User: The target is a SnoaL-like domain-containing protein from Thalassospira.

Target sequence: MTDKQIKDQAAIREIFTRWSKAARNKDLDGIMALYSDDICSYDAVGPLQFSGREDYRAHWDRCMAFDDEFIMEPQQPTIRVSGHLAVARFLIRCGMRKEDGTEQASWMRSSYHLEKQGGDWRIAHEHFSVPFDFENGAAQFGLQP

Starting minibinder: MKEELKKEFLEAMEKSPFKGFFKLADFDDSLDPEDRKEFTEVYREASDRYWYGDDSYRGKYLQ

Structure prediction before any mutation:
Amino acid sequence: MTDKQIKDQAAIREIFTRWSKAARNKDLDGIMALYSDDICSYDAVGPLQFSGREDYRAHWDRCMAFDDEFIMEPQQPTIRVSGHLAVARFLIRCGMRKEDGTEQASWMRSSYHLEKQGGDWRIAHEHFSVPFDFENGAAQFGLQP
Amino acid sequence: MKEELKKEFLEAMEKSPFKGFFKLADFDDSLDPEDRKEFTEVYREASDRYWYGDDSYRGKYLQ
């Protein structure tokens, strides 16, 4: 890798570190700062897509409206950079930790498009999913990496 | 027991769509096929109210 690619890789890894920390802390402004203005999200929860910062901010806000501790634990991302564009993917453990220490969490698939805008990398697209059971249509919450 | 599970799911969805989403995991292991069909309808009803009801997030898209 070139020095530029090494720096871009590190900057993008830092975005996901900030993203997961902001999510765990329910820091809505911290999460939204990482997205481009035209962010498009295919979330596992809700409608088919969310388009634009205002739309996705409202969704994040509603999803974080619970008292339990938020679990948002990504694995190390796989990142490819080409010029001002990048892609990333990782599995992420998402869920809730209750006061008695009990966790309710599932592994989800996540994929990202990133764009470098004004010297800064931003998430332009993210996609979360769980597989579903073809026979009964149920989401498969129990799969492990 | 099924009415109690439906109430729990609706309460979870009202709190947060994230909490409602993970509530589905509690039900997958406990339902036989006929109950699962009924629960699918419960999910659709709750999801429609959450996403498409008058005060819902999705009501903003349909105006």
């Amino acid at each position: 890798m070139t020095d530029k690619q090494i720096k871009d890789q590190a900057a993008i890894r830092e975005i996901f570190t900030r993203w997961s920390k902001a999510a765990r802390n329910k820091d809505l402004d911290g999460i939204m700062a990482l997205y481009s203005d035209d962010i498009c999200s295919y979330d596992a929860v809700g409608p088919l897509q969310f388009s634009g910062r205002e739309d996705y901010r409202a969704h994040w806000d509603r999803c974080m409206a619970f008292d339990d501790e938020f679990i948002m634990e990504p694995q190390q991302p796989t990142i490819r950079v080409s010029g001002h564009l990048a892609v990333a993917r990782f599995l992420i453990r998402c869920g809730m930790r209750k006061e008695d220490g009990t966790e309710q969490a599932s592994w989800m698939r996540s994929s990202y498009h990133l764009e470098k805008q004004g010297g800064d990398w931003r998430i332009a697209h993210e996609h979360f999913s769980v597989p579903f059971d073809f026979e009964n249509g149920a989401a498969q919450f129990g799969l492990q990496p | 027991m099924k009415e109690e599970l439906k109430k729990e799911f609706l309460e979870a969805m009202e709190k947060s769509p994230f909490k409602g989403f993970f509530k589905l995991a509690d039900f997958d292991d406990s339902l036989d096929p006929e109950d699962r069909k009924e629960f699918t309808e419960v999910y659709r009803e709750a999801s429609d109210r959450y996403w498409y009801g008058d005060d819902s997030y999705r009501g903003k898209y349909l105006q």

All structures and changes in binding here are computed predictions, not measurements.

The first candidate carries F21→L, A25→L and R58→Q in the binder. F21 rests against the target's V45, M108 and F141, A25 also meets F141, and R58 has no steady partner. How do these substitutions alter the interaction?

Expert: The predicted interaction is diminished, so the starting design stays. No reliable bound structure emerges to explain why, though leucine may cover that nonpolar patch less fully than the F21 ring.

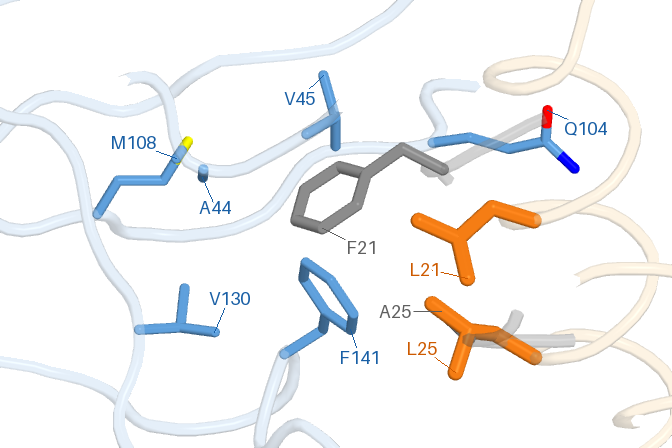
F21→L and A25→L near the target's V45, M108 and F141, with old side chains gray, new ones orange and target residues blue. In every panel, a dashed line is a polar contact in that particular model; some don't hold up in repeat predictions, and the text doesn't count them.

User: In binder helix 2, F18 contacts the target's C63, F66, F70, C94, G95 and M96; in helix 3, R36 touches target N136. Does F18→M with R36→K bring stronger binding?

Expert: No, predicted binding roughly matches the start, which is retained. M18 keeps only target C63 and F70, while K36 touches target N136 and A138, and binder K37 also reaches N136. These gains may offset the losses.

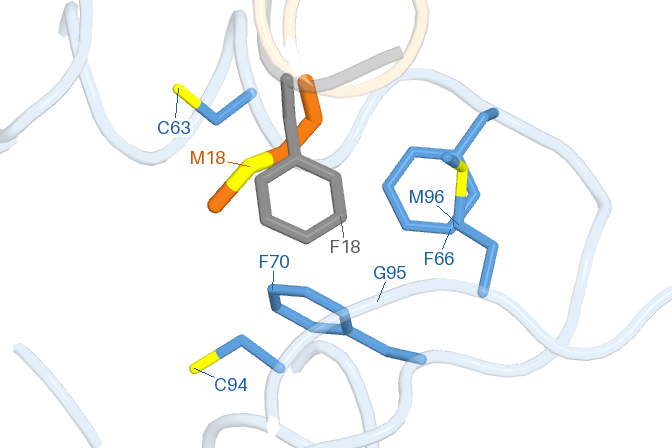
F18→M among the target's C63, F66, F70 and M96.

User: Binder S16, in a loop just before F18, hydrogen-bonds to the target backbone at R62 and C63. Would S16→Y with F18→N be a step backward?

Expert: Yes, modelled binding worsens, and the binder's placement becomes uncertain. Polar asparagine probably suits the oily pocket around F18 poorly, and tyrosine may crowd the loop.

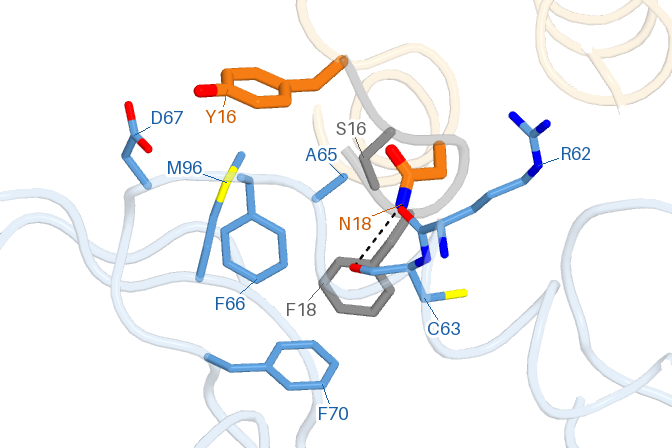
F18→N and S16→Y near the target's R62, C63, F66 and F70.

User: Binder F22 lies along target C94 to M96, Q104 to S106, and F141, with a backbone hydrogen bond to Q104. What do F22→N and, in the adjoining pocket, F18→K do to the interaction?

Expert: They are predicted to weaken it, leaving no trustworthy arrangement of the chains. Replacing both rings with polar or charged groups plausibly sacrifices hydrophobic burial.

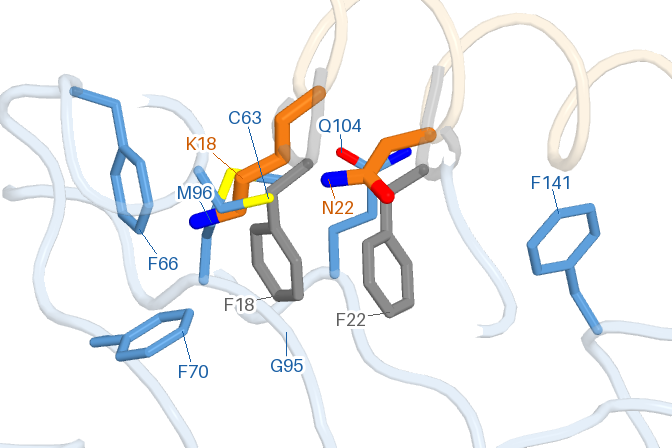
F18→K and F22→N, overlaid on the earlier design's pose, near the target's F66, F70, M96 and Q104.

User: At those same rings and the unengaged R58, do F18→M, F22→S and R58→Q give stronger binding than the best design so far?

Expert: No, computed binding weakens, and the new contacts are uncertain. Since methionine at 18 is tolerated in another candidate, shrinking F22 to a small polar serine is the likelier cause, though it is not isolated.

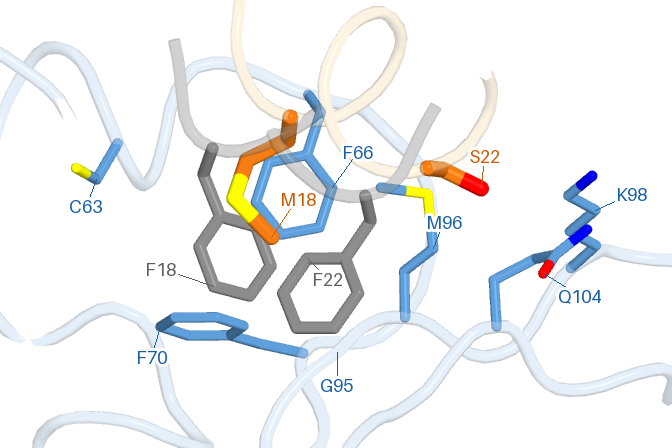
F22→S and F18→M beside the target's F70, G95, M96 and Q104.

User: Like F21 and F22, binder L24 touches target F141. Would F21→Y, F22→P and L24→A set the binder back?

Expert: Yes, binding is expected to worsen, with no dependable complex to inspect. Proline lacks a backbone amide hydrogen and may disrupt helix 2, while tyrosine brings a hydroxyl to a nonpolar patch and alanine offers less surface.

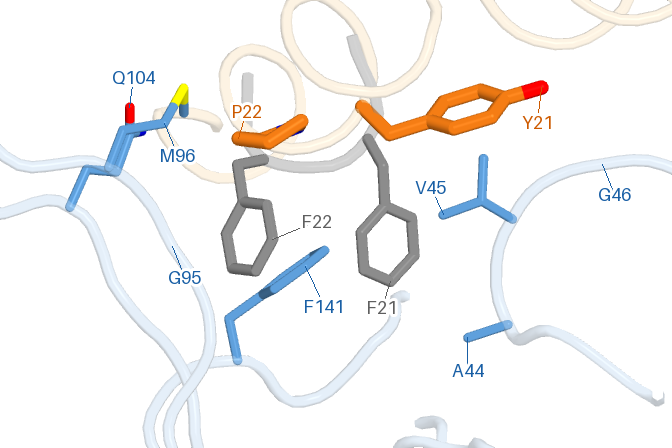
F22→P and F21→Y, overlaid on the earlier design's pose, near the target's V45, M96 and F141.

User: In binder helix 3, W51 leans on the target's V45, G46, P47 and H59, while T40 makes no lasting contact. How do T40→N and W51→S change the interaction?

Expert: The predicted interaction is enhanced, making this the best design so far. N40 stays unengaged and S51 touches only target P47, but binder Y50 now meets target P47 and R62 and hydrogen-bonds to H59. Removing the bulky indole may let its neighbour settle in, although N40 could contribute.

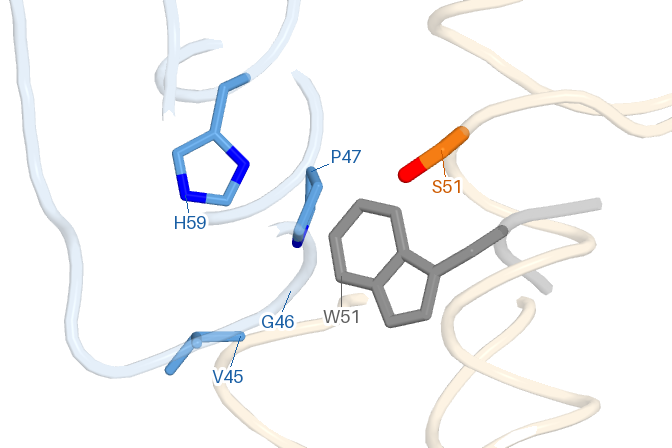
W51→S beside the target's V45, G46, P47 and H59.

User: With binder S51 against target P47 and binder L24 against target F141, do L24→Y and S51→Y strengthen binding?

Expert: No, it weakens in the prediction, so neither is kept. Y24 still meets F141, and Y51 touches target G46, P47, F50 and R62 and hydrogen-bonds to H59. However, binder Y50, F21 and F22 lose target P47, V130 and F141, respectively. A large ring at 51 may gain its contacts at the expense of others.

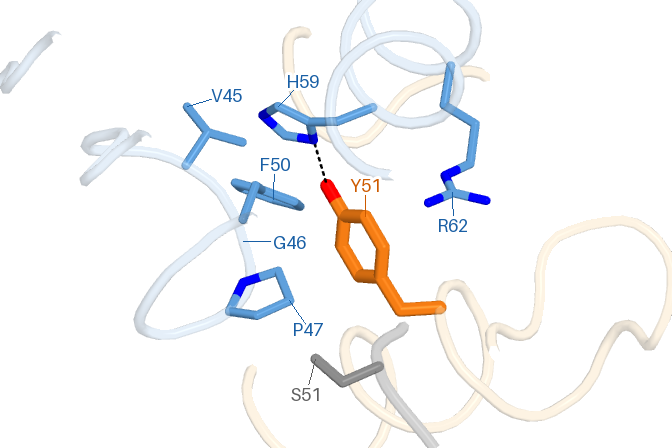
S51→Y near the target's P47, F50, H59 and R62.

User: Binder F21 now sits among target A44, V45, M108, V130 and F141. Binder loop residue Y57 touches target A58 and R62 and hydrogen-bonds to D61. Would F21→R with Y57→L be a step backward?

Expert: Yes, predicted binding worsens sharply, and no clear binding mode remains. Burying arginine's charge among nonpolar residues is probably costly, and leucine cannot supply tyrosine's hydrogen bond.

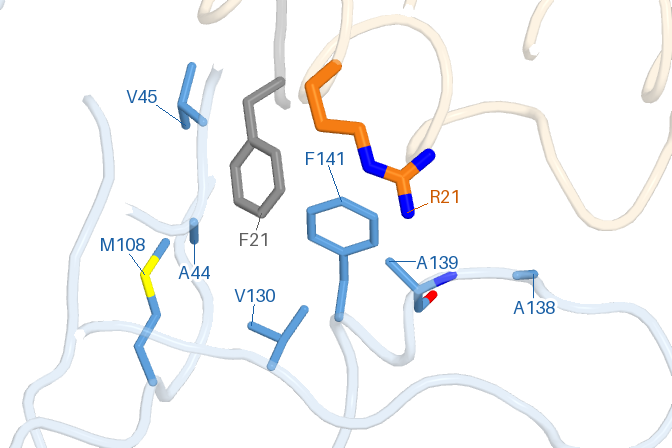
F21→R, overlaid on the earlier design's pose, among the target's V45, M108, V130 and F141.

User: Binder F18 occupies the pocket by target F70, R36 now touches target A138, and S51 meets target P47. How do F18→M, R36→K and S51→Y affect the interaction?

Expert: The modelled interaction is diminished, and its geometry is unresolved. The first two substitutions together are about neutral in the starting design, so suspicion falls on the added bulk at 51.

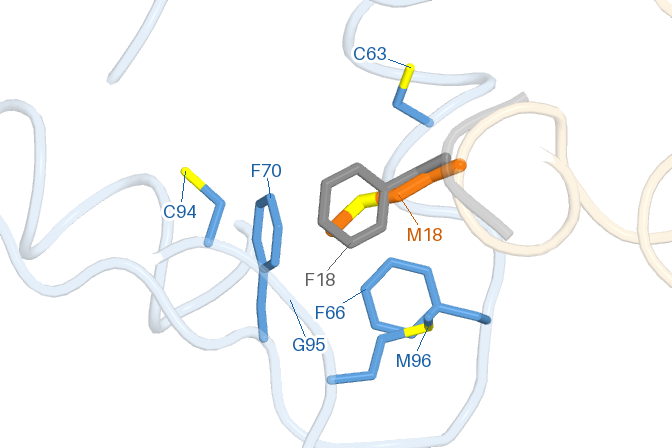
F18→M near the target's C63, F70, C94 and M96.

User: Binder Y50 lies against target P47, F50 and R62 and hydrogen-bonds to H59, while binder F18 and F21 fill the nonpolar sites around target F70 and V45. Do F18→H, F21→Y and Y50→F bring stronger binding?

Expert: No, predicted binding is far weaker, and none of the three is kept. The complex is too uncertain to show why, but the substitutions may put polarity in the wrong places, adding it at two oily sites while removing the hydroxyl that can bond to target H59.

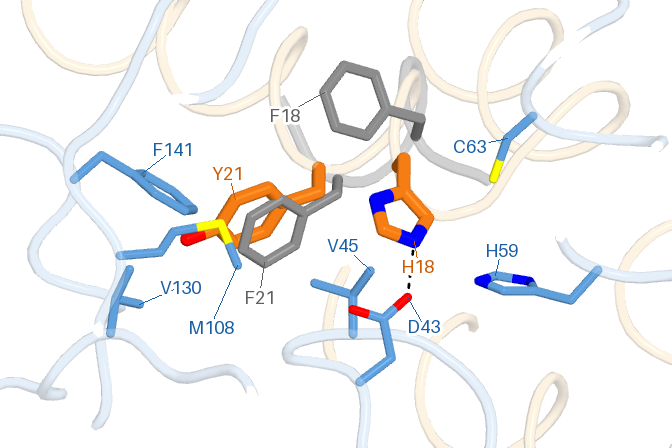
F21→Y and F18→H near the target's V45, C63, M108 and F141.

User: S47, in binder helix 3, only grazes target G46 and P47. Would S47→N, with F18→M in the pocket by target F70, be a step backward?

Expert: No, it is a large step forward in predicted binding, and this becomes the best design so far. N47 hydrogen-bonds to the backbone of target G46, which binder Y50 and S51 now touch too. M18 contacts target C63 and F70, and binder S16 settles against C63, while binder K19, F22 and Y50 lose target F66, A105 and P47, respectively. Asparagine's longer reach plausibly secures the target loop, but neither substitution is tested alone.

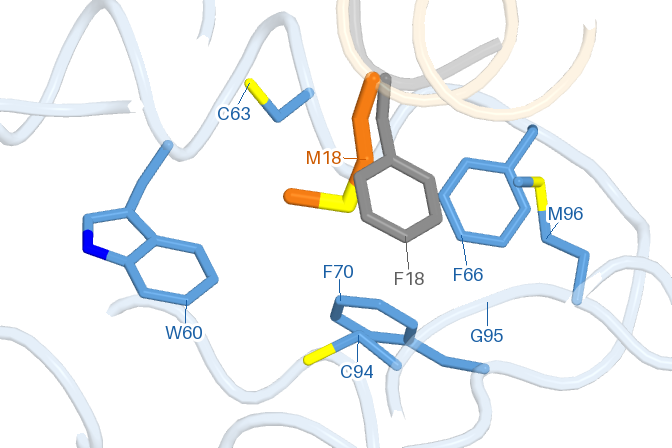
F18→M among the target's W60, C63, F66 and F70.

User: Binder D26, in helix 2, hydrogen-bonds to target Q104, and S51 lies against target G46 and P47. How do D26→E and S51→Y alter the interaction?

Expert: The computed interaction is greatly diminished, so both are dropped. The new contacts cannot be read with confidence, but tyrosine may not fit where helix 3 approaches the target loop.

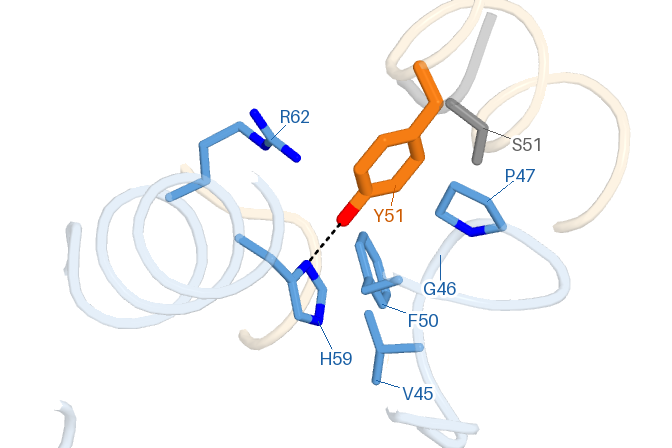
S51→Y beside the target's G46, P47, F50 and H59.

User: Binder F39, in helix 3, has no lasting partner on the target. Does binding strengthen when F39→A accompanies S51→Y beside that same target loop?

Expert: No, it is predicted to be much weaker, without a credible bound arrangement. Besides possible crowding at 51, removing the F39 ring might loosen the binder's own fold.

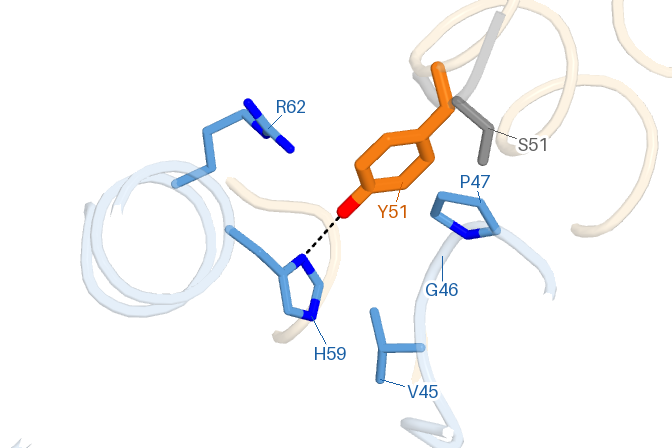
S51→Y near the target's V45, G46, P47 and H59.

User: Binder S16 hydrogen-bonds to the backbone of target C63, F21 fills the patch around target V45, and F22 meets target C94 to M96, S106, M108 and F141. Would S16→G, F21→I and F22→L be a step backward?

Expert: Yes, a large one in predicted binding, and the binder cannot be placed reliably. Aliphatic side chains may be poor stand-ins for these broad rings, while glycine removes a hydroxyl and may make the loop too flexible.

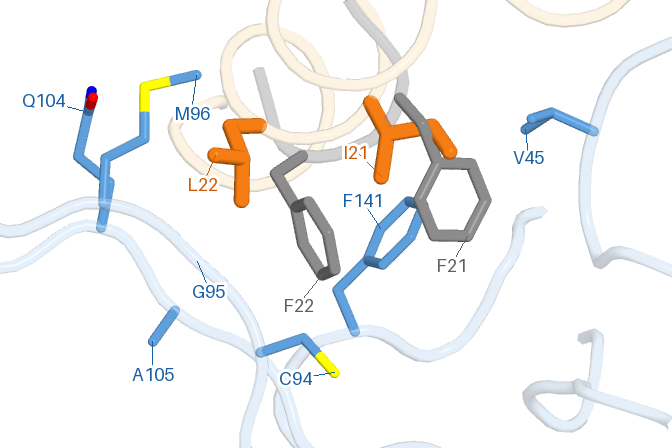
F22→L and F21→I near the target's V45, G95, M96 and F141.

User: Binder L24 still touches target F141, and S51 touches target G46 and P47. How do L24→Y and S51→Y alter the interaction now that M18 and N47 are present?

Expert: The computed interaction is much weaker, with no well-defined complex. This again fits a shortage of room at 51, though Y24 could share the blame.

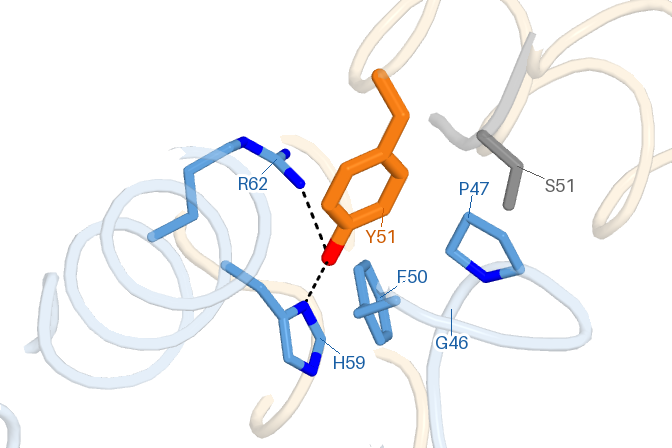
S51→Y beside the target's G46, P47, F50 and R62.

User: Along binder helix 2, L24 meets target F141, D26 hydrogen-bonds to target Q104, and D28 just brushes target A138, A139 and F141. Do L24→Y, D26→E and D28→L give stronger binding?

Expert: Yes, stronger binding is predicted, and all three join the best design so far. Y24 and L28 rest on target F141, while E26 touches target Q104 and forms a salt bridge with K98. Binder S16 and K19 gain target F66, and binder Y52 hydrogen-bonds to the backbone of target L48, although F22 loses target S106, M108 and F141. Glutamate's extra length and a nonpolar residue at 28 may both help; their shares cannot be separated.

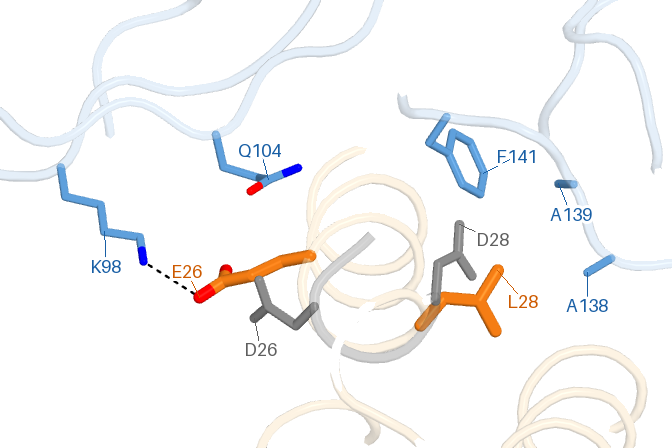
D28→L and D26→E near the target's K98, Q104 and F141.

User: Binder P17 begins helix 2 against target R62 and C63, and Y57 now contacts target F50, D55, A58 and H59. Would P17→I with Y57→M set the binder back?

Expert: Yes, modelled binding worsens greatly, and neither is kept. No reliable contacts explain it, but proline may shape the helix entrance, and methionine may not replace tyrosine's flat surface.

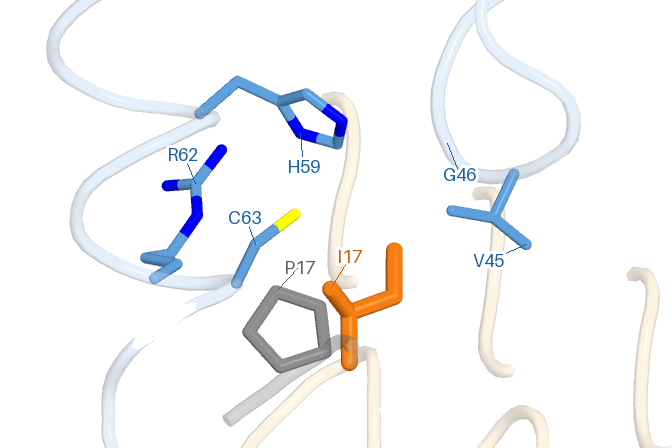
P17→I near the target's H59, R62 and C63.

User: Which design is best overall, and what does this target want from a binder?

Expert: The best carries F18→M, L24→Y, D26→E, D28→L, T40→N, S47→N and W51→S. It is predicted to bind far better than the start, with a confidently modelled interface.

Final sequence: MKEELKKEFLEAMEKSPMKGFFKYAEFLDSLDPEDRKEFNEVYREANDRYSYGDDSYRGKYLQ

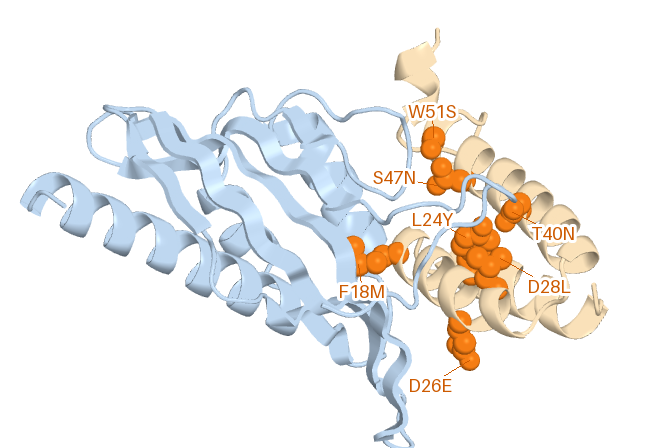
The whole final complex, with the target pale blue, the binder pale orange and side chains that differ from the start as orange spheres.

The predictions favor a hydrophobic face on binder helix 2: methionine or phenylalanine at 18 against target C63 and F70, phenylalanine at 21 against target V45 and M108, and phenylalanine at 22 over target C94 and G95. Further along, they favor the combination of Y24 and L28 on target F141 with E26 reaching target K98.

In helix 3, they favor asparagine at 47 bonding to the target's G46 backbone and a small serine at 51, which appears to leave Y50 room to engage target H59. Binder S16, P17 and Y57 seem worth preserving.

They disfavor polar or charged replacements at 18, 21 and 22, proline at 22, and bulky rings at 51. Because every candidate combines substitutions, each single-position preference remains an inference.